Designing a minibinder against 12990_t:CDS:1

A helical surface that mixes greasy side chains with charged ones poses a chemical problem: a binder must cover nonpolar atoms without stranding polar groups that were well satisfied in water. Our example is 12990_t:CDS:1 from Ambispora gerdemannii, possibly one domain of the full protein, paired with an 86-residue minibinder. All structures and binding effects here come from computer prediction, not measurement.

Target sequence: MPEQSVTPSNSVYDAQHEEIDIFLESIKNKPILEQKQKLGDRLFPKVKATVKSLGMKAQASKVTIILLDTDDLRELAHSMNDPDRFKVKVEAAVAKIATGSIAAK

Starting binder: GLLSEERRRNREEIRYTRKRIEKAIEEGLEDIFSLVVLATYFAKKLTRDRRIIRRFRRELERAADEGKVEELRRVLRELIAMFPDQ

This is the structural model for those sequences.
């Protein structure tokens, strides 16, 4: 099944993608905790909006912390500009809250 | 080494994290959510007791969601006091 390509040269979409890359570059040399803190500050308002739009009563801070528990912060950062992908990530984090399971290491 | 060098590096990271939390308590809080991340990481490094981690996480998250800086400072001080630098 062929998929329709998006409009790749739209200046708004290019600016959004470049802004994330610039952000990631600005934190790349910081300790991992600082990277998570900076990214979390950006994620938190988007998580609030997503949780509200889904009609959920889950706390945005809980969801944001679970999202940040990943090995791939770059992929997480770029997901902020992809509403469908971000929604999937938020739903997965809420499911983890419901199970109450967290791997201990 | 006789012991794990990874254990030595982990101790240094814990001390660094403690200093950052203590500095935030004394000098003021820049970003409430950023401190939730820092304090949660600290607790997970110092204990395997899930009840303790969950209790602190719940209090930190509530303070962040409600924007209560004074409550956050109090919780951070309790966390530091529970795990003294030995």

The starting binder has no reliable modelled position on the target. Each round changes the working design, the best binder so far, and is compared with it.

Round 1. The binder's Tyr41, in helix 2, becomes serine, and the modelled interaction gets stronger. Ser41 makes no lasting contact with the target, so contacts do not explain the gain. Removing a bulky ring may let the helix settle against the surface. Tyr41Ser enters the working design.

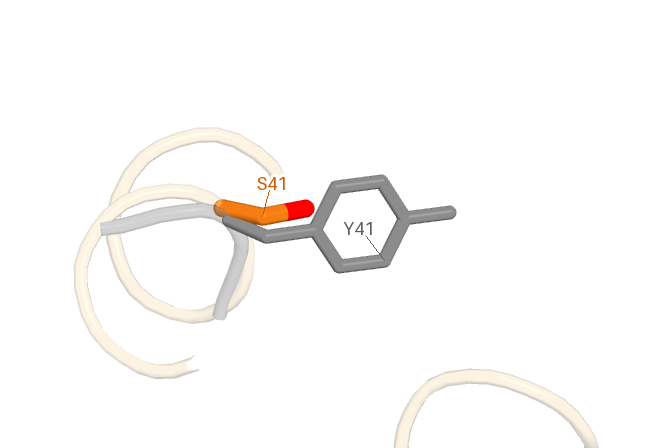
Tyr41Ser, with the old binder laid onto the new pose and no target residue near enough to draw; close-ups show old side chains in gray, new ones in orange and target residues in blue. Here and below, any dashes link polar atoms that lie close in one sampled model; the text follows the consensus of the predictions, so the two can differ.

Round 2. Phe33Met, also in helix 2, is predicted to diminish binding sharply. The binder's Phe33 rests against the target's Gly40, Asp41, Phe44, Thr64, Ile65 and Leu68, and its backbone hydrogen-bonds to Asp41. With methionine, no dependable pose emerges. In this version of the binder, a flexible chain may anchor the largely nonpolar patch less well than a rigid ring. Phenylalanine stays.

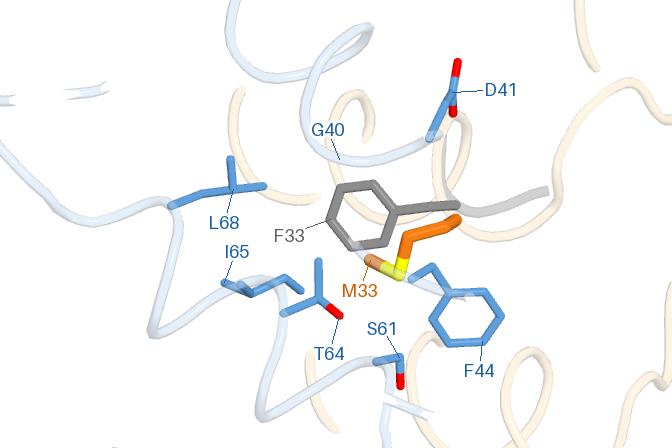
Phe33Met among target residues including Phe44, Thr64, Ile65 and Leu68.

Round 3. With Asp31Arg and Ser34Ile together, the modelled interaction gets much weaker. The binder's Asp31, in a loop, lies against the like-charged target Asp41, so arginine might seem suitable. However, Ser34 in helix 2 hydrogen-bonds to that aspartate and to the backbone of target Gln37, and isoleucine has no hydroxyl to offer. The docking becomes uncertain, and both changes are dropped without our knowing which is responsible.

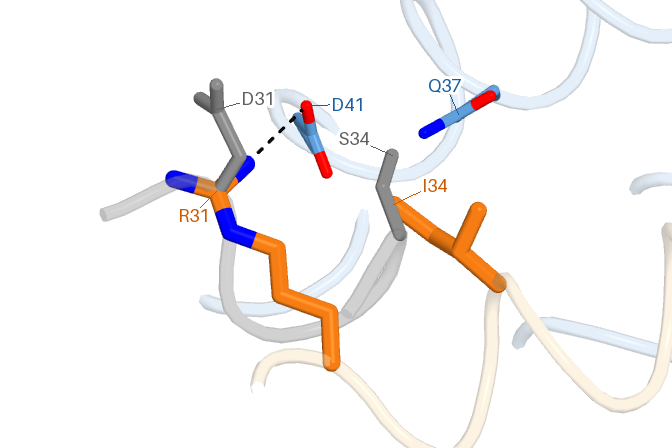
Ser34Ile and Asp31Arg beside target Gln37 and Asp41.

Round 4. Gly67Arg, in a binder loop, greatly diminishes predicted binding. Glycine only grazes target Lys48, and the variant has no trustworthy pose. Arginine may repel the lysine, or the loop may need glycine's backbone freedom. Gly67 is retained.

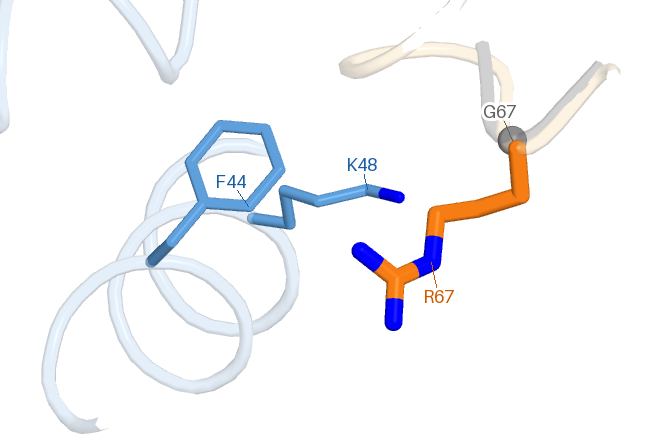
Gly67Arg near target Phe44 and Lys48, with the variant laid onto the earlier pose.

Round 5. Glu61Gln, in helix 3, makes the modelled interaction far weaker. The binder's glutamate touches target Ser61 and forms a salt bridge with target Lys62. Glutamine keeps the shape but loses the charge, and no clear binding arrangement remains. Plausibly it gives up an attraction without adding anything in return, and it is discarded.

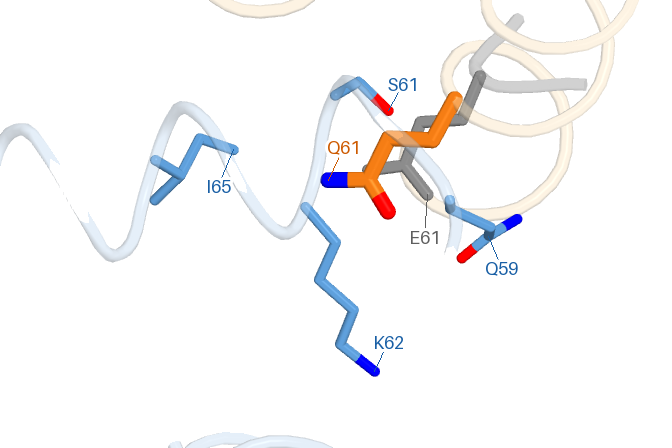
Glu61Gln facing target Ser61, Lys62 and Ile65.

Round 6. Phe33Tyr is predicted to diminish binding severely. The binder loses its defined position, although only a hydroxyl is added to the ring that lies against target Phe44, Ile65 and Leu68. That hydroxyl probably finds too little room, or no partner, in these greasy surroundings. The working design is unchanged.

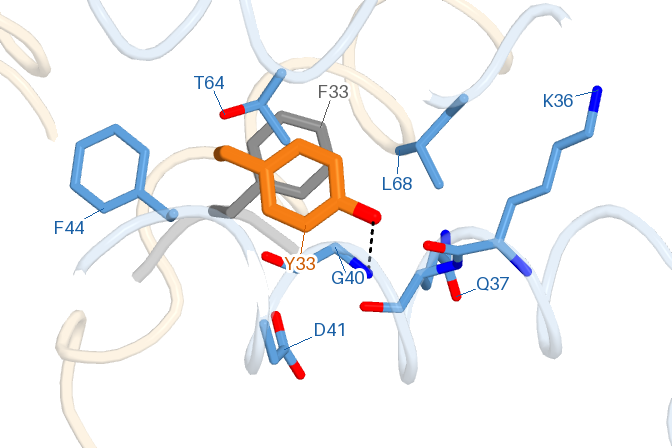
Phe33Tyr with target Gly40, Phe44, Thr64 and Leu68.

Round 7. After Phe33Pro, the modelled interaction gets much weaker, and the binder cannot be placed reliably. Proline is too short to cover the target patch that phenylalanine occupies. It also lacks a backbone NH, which could cost the hydrogen bond to target Asp41. It is not kept.

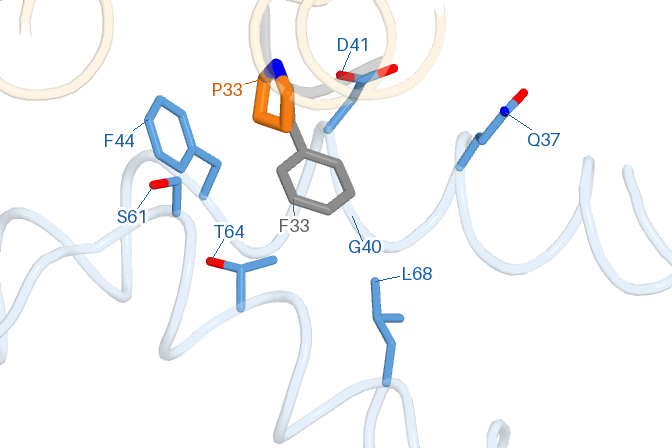
Phe33Pro near target Asp41, Phe44 and Thr64, with the variant laid onto the earlier pose.

Round 8. Glu61Thr brings a large fall in predicted binding and leaves the pose unresolved. Threonine cannot reproduce the salt bridge to target Lys62, and it is probably too small to compensate by packing. Its branched side chain is also less suited to a helix. Glu61 remains.

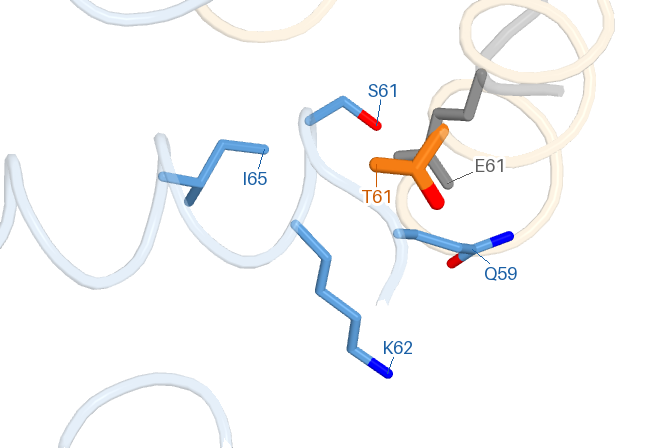
Glu61Thr opposite target Ser61, Lys62 and Ile65.

Round 9. Combining Asp31Gly with Phe33Met is predicted to boost binding. The binder's Gly31 only brushes target Asp41, removing the close approach of like charges. Met33 packs against target Gly40, Phe44, Ser61, Thr64 and Ile65 and preserves the backbone bond to Asp41. Binder Ser34 shifts its side-chain bonding toward target Gln37, while binder Ala64 loses its hold on target Phe44 and Lys48. Methionine alone fared badly in round 2, so Gly31 makes the difference in its presence, perhaps by easing repulsion or freeing the loop. Glycine alone is untested. Both changes are carried forward.

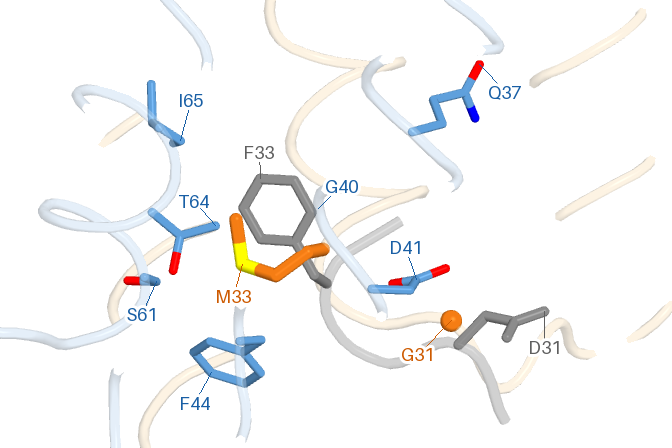
Phe33Met and Asp31Gly with target Asp41, Phe44, Thr64 and Ile65.

Round 10. Ile32Phe and Leu38Ile, both in helix 2, make the modelled interaction far weaker. The binder's Ile32 lightly touches target Asp41 and Phe44, and Leu38 leans on target Gln37. The variant has no credible pose. A ring may crowd the first position, or altered branching may disturb the second. Neither is adopted.

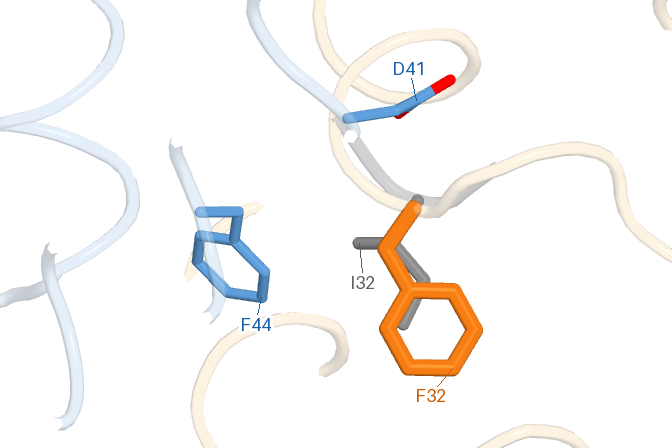
Ile32Phe beside target Asp41 and Phe44.

Round 11. Arg20His in helix 1, paired with Ala64Leu in helix 3, is predicted to diminish binding greatly. The binder's Arg20 hydrogen-bonds to target Gln37, while Ala64 just reaches target Phe44 and Ser61. The new binder finds no settled position. Leucine may be too large for that gap, but its effect cannot be separated from histidine's. The pair is rejected.

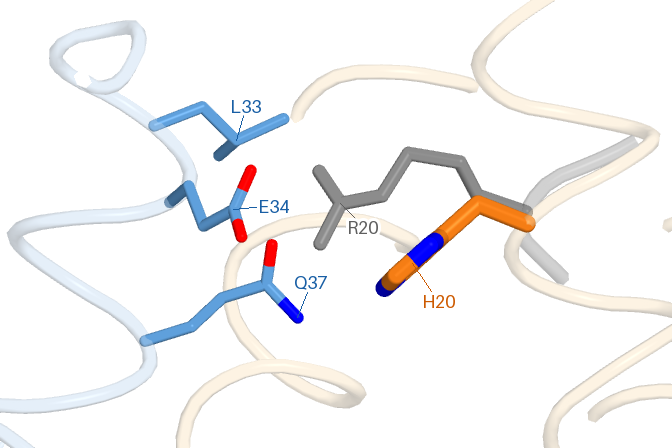
Arg20His near target Leu33, Glu34 and Gln37, with the variant laid onto the earlier pose.

Round 12. With Ser34Gln and Arg62Ser, the modelled interaction weakens drastically and the docking becomes unreliable. The binder's Ser34 sits closely against target Gln37, bonding to it and, through the backbone, to Asp41. Binder Arg62, in helix 3, only skims target Gln59. A glutamine too long for serine's place is the likelier cause, though it is not tested alone. Both are set aside.

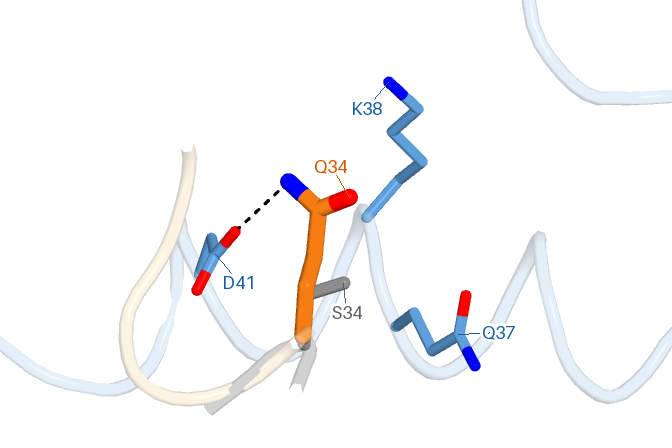
Ser34Gln with target Gln37, Lys38 and Asp41.

Round 13. Arg20Glu is predicted to boost binding substantially. The binder gives up arginine's hydrogen bond to target Gln37, and glutamate makes no persistent contact, so the benefit seems indirect. Binder Ile32 now packs on target Phe44, binder Leu38 reaches target Leu33, and the Ser34 side chain exchanges a bond to target Gln37 for one to Asp41. Binder Ser41 and Glu61 lose some packing. Helix 2 may be seating more favorably, and Glu20 joins the working design.

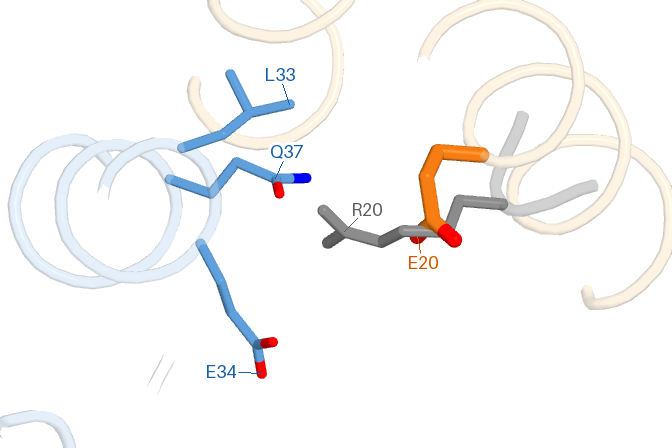
Arg20Glu near target Leu33, Glu34 and Gln37.

Round 14. Asp65Asn, in helix 3, makes the modelled interaction much weaker. The binder's aspartate hydrogen-bonds to the backbone of target Ala60 and Ser61, as well as to the Ser61 side chain. Asparagine bonds to target Gln59 and Ser61 but loses those backbone links, and binder Val37 and Thr40 lose packing too. A carboxylate is probably the better partner for the exposed NH groups at the start of a target helix. Asp65 stays.

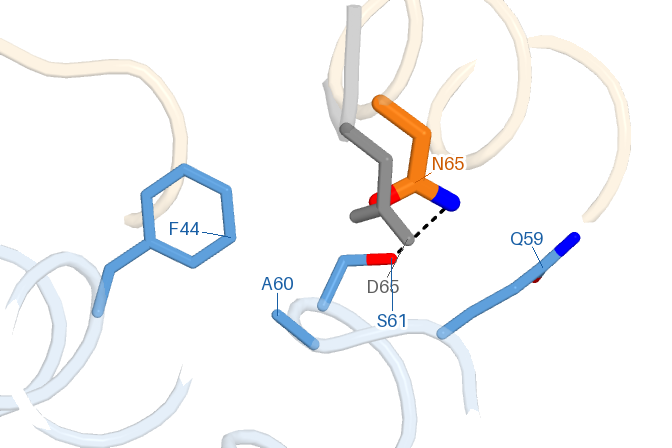
Asp65Asn with target Gln59, Ala60 and Ser61.

Round 15. Arg58Gln and Glu61Phe, both in helix 3, strengthen the modelled interaction. Binder position 58 has no stable target contact before or after. Glu61 by now only packs on target Lys62, without the earlier salt bridge. Phe61 covers target Ser61, Lys62 and Ile65 and adds a backbone hydrogen bond to Ser61, while binder Tyr16 gains contact with target Leu33. The ring probably supplies packing that glutamine and threonine could not, although the paired changes prevent firm credit. Both are kept.

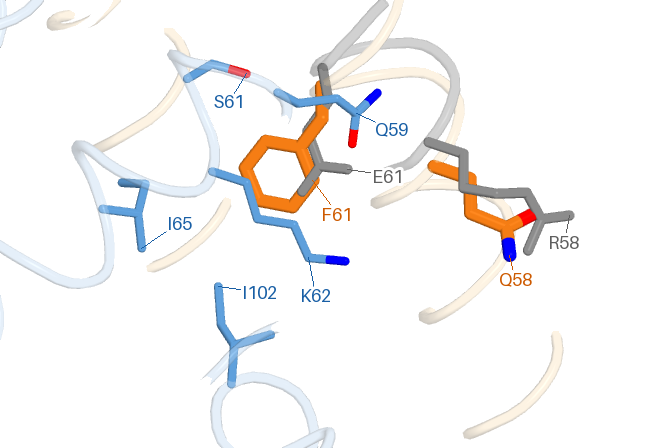
Glu61Phe and Arg58Gln with target Ser61, Lys62, Ile65 and Ile102.

Round 16. Lys44Gln, in helix 2, is predicted to diminish binding steeply. The binder's lysine scarcely meets target Lys105, and glutamine has no regular contact, so local chemistry does not explain the result. Farther away, binder Ser34 loses its side-chain bond to target Asp41 and rearranges its bonds to Gln37, suggesting a shifted helix. Lys44 is retained.

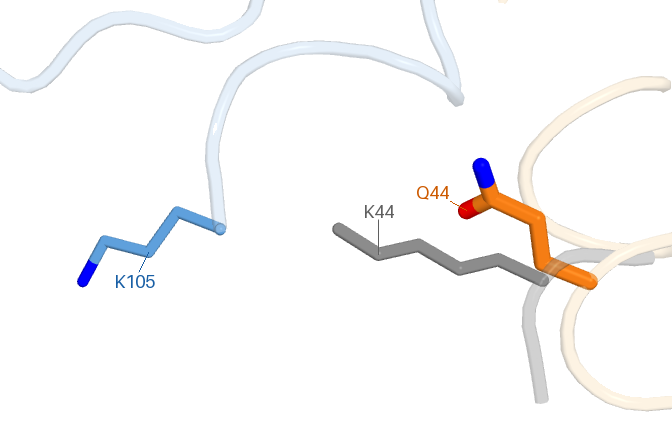
Lys44Gln near target Lys105.

Round 17. When Leu38Val and Thr40Ser are made in helix 2, the modelled interaction gets weaker. Both shorten the binder's side chains: Val38 still touches target Gln37 but misses Leu33, and Ser40 loses threonine's contact with target Ile65. Binder Ile32 also lets go of target Asp41 and Phe44. New contacts from helix 1 apparently fail to compensate, and neither change is kept.

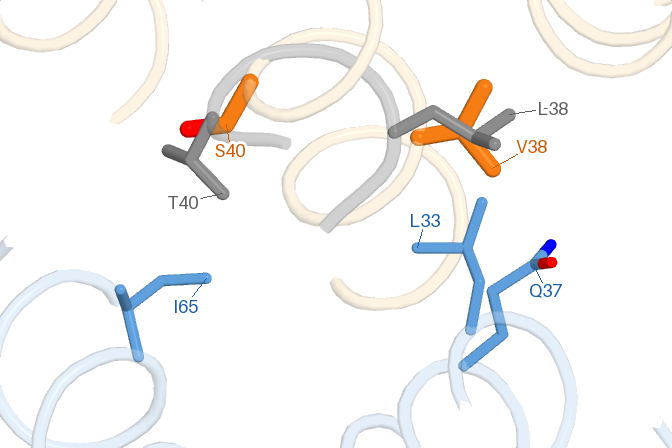
Leu38Val and Thr40Ser with target Leu33, Gln37 and Ile65.

Round 18. Thr40Val leaves predicted binding essentially unchanged. Valine has nearly the same shape and still packs on target Ile65, although binder Tyr16 loses contact with target Leu33. Shape seems to matter more here than the hydroxyl. The working design keeps threonine.

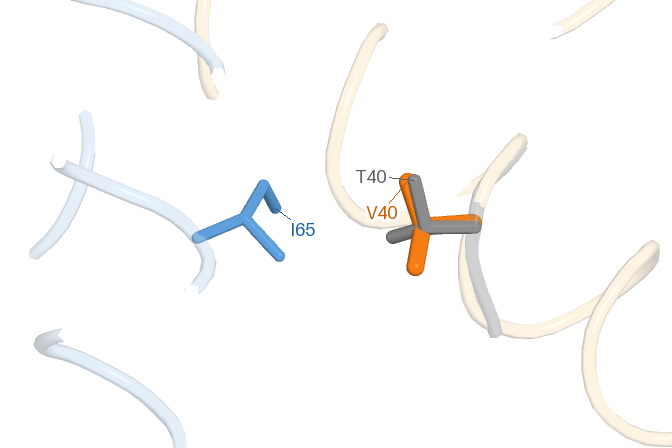
Thr40Val against target Ile65.

Round 19. Ile32Leu, in helix 2, makes the modelled interaction far weaker. The binder's isoleucine packs on target Phe44 and hydrogen-bonds through its backbone to target Asp41. Leucine does neither, only grazing Asp41, and binder Ser34 loses its side-chain bond to that residue. Moving a single branch appears enough to unsettle this end of the helix. Ile32 stays.

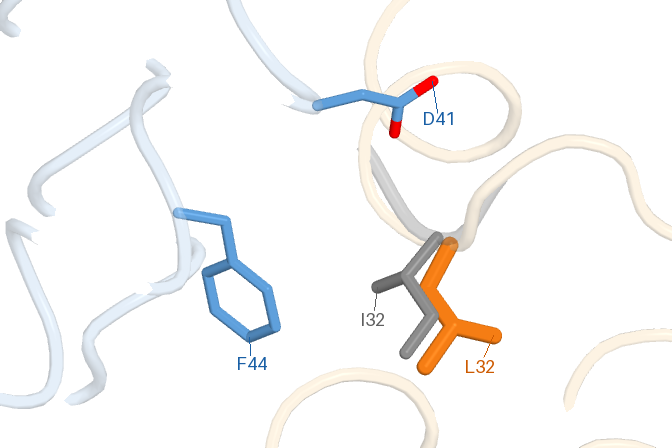
Ile32Leu beside target Asp41 and Phe44.

The best design is the one from round 15, carrying Arg20Glu, Asp31Gly, Phe33Met, Tyr41Ser, Arg58Gln and Glu61Phe. Its modelled interaction is far stronger than that of the start, and its interface is predicted with confidence.

Final binder: GLLSEERRRNREEIRYTRKEIEKAIEEGLEGIMSLVVLATSFAKKLTRDRRIIRRFRQELFRAADEGKVEELRRVLRELIAMFPDQ

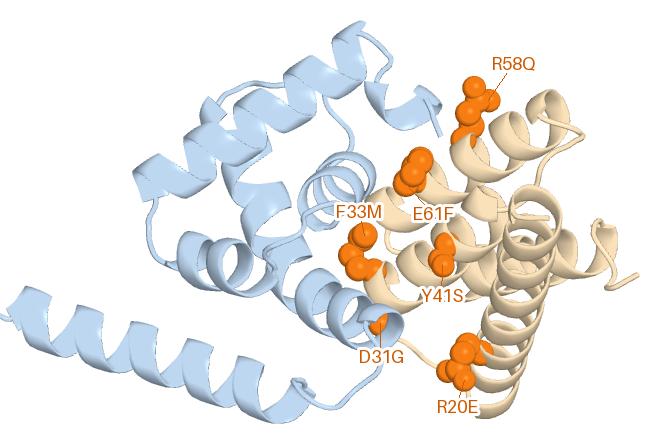
The final complex, with the target in pale blue, the binder in pale orange and side chains that differ from the start as orange spheres.

For this target, the predictions favor a nonpolar core held in place by closely fitted hydrogen bonds. Binder Met33, accompanied by Gly31, fills the patch around target Gly40, Phe44, Thr64 and Ile65, with Ile32 against Phe44. Binder Val36, Phe61 and threonine or valine at 40 cover target Ile65. Binder Tyr16 and Leu38 cover target Leu33, while Val37 rests on target Lys36 and Gln37. The polar anchors are a small serine at binder position 34, bonding to target Gln37 and Asp41, and an aspartate at 65, bonding to target Ala60 and Ser61.

Away from those contacts, the predictions favor Glu20, Ser41, Lys44 and Gly67 in the binder. They argue against tyrosine or proline at 33, leucine at 32, a neutral amide at 65, and glutamine or threonine at 61. Larger side chains at binder positions 34 and 64, shorter ones at 38 and 40, and an acid at 31 facing target Asp41 also look unfavorable, though that evidence comes from paired changes.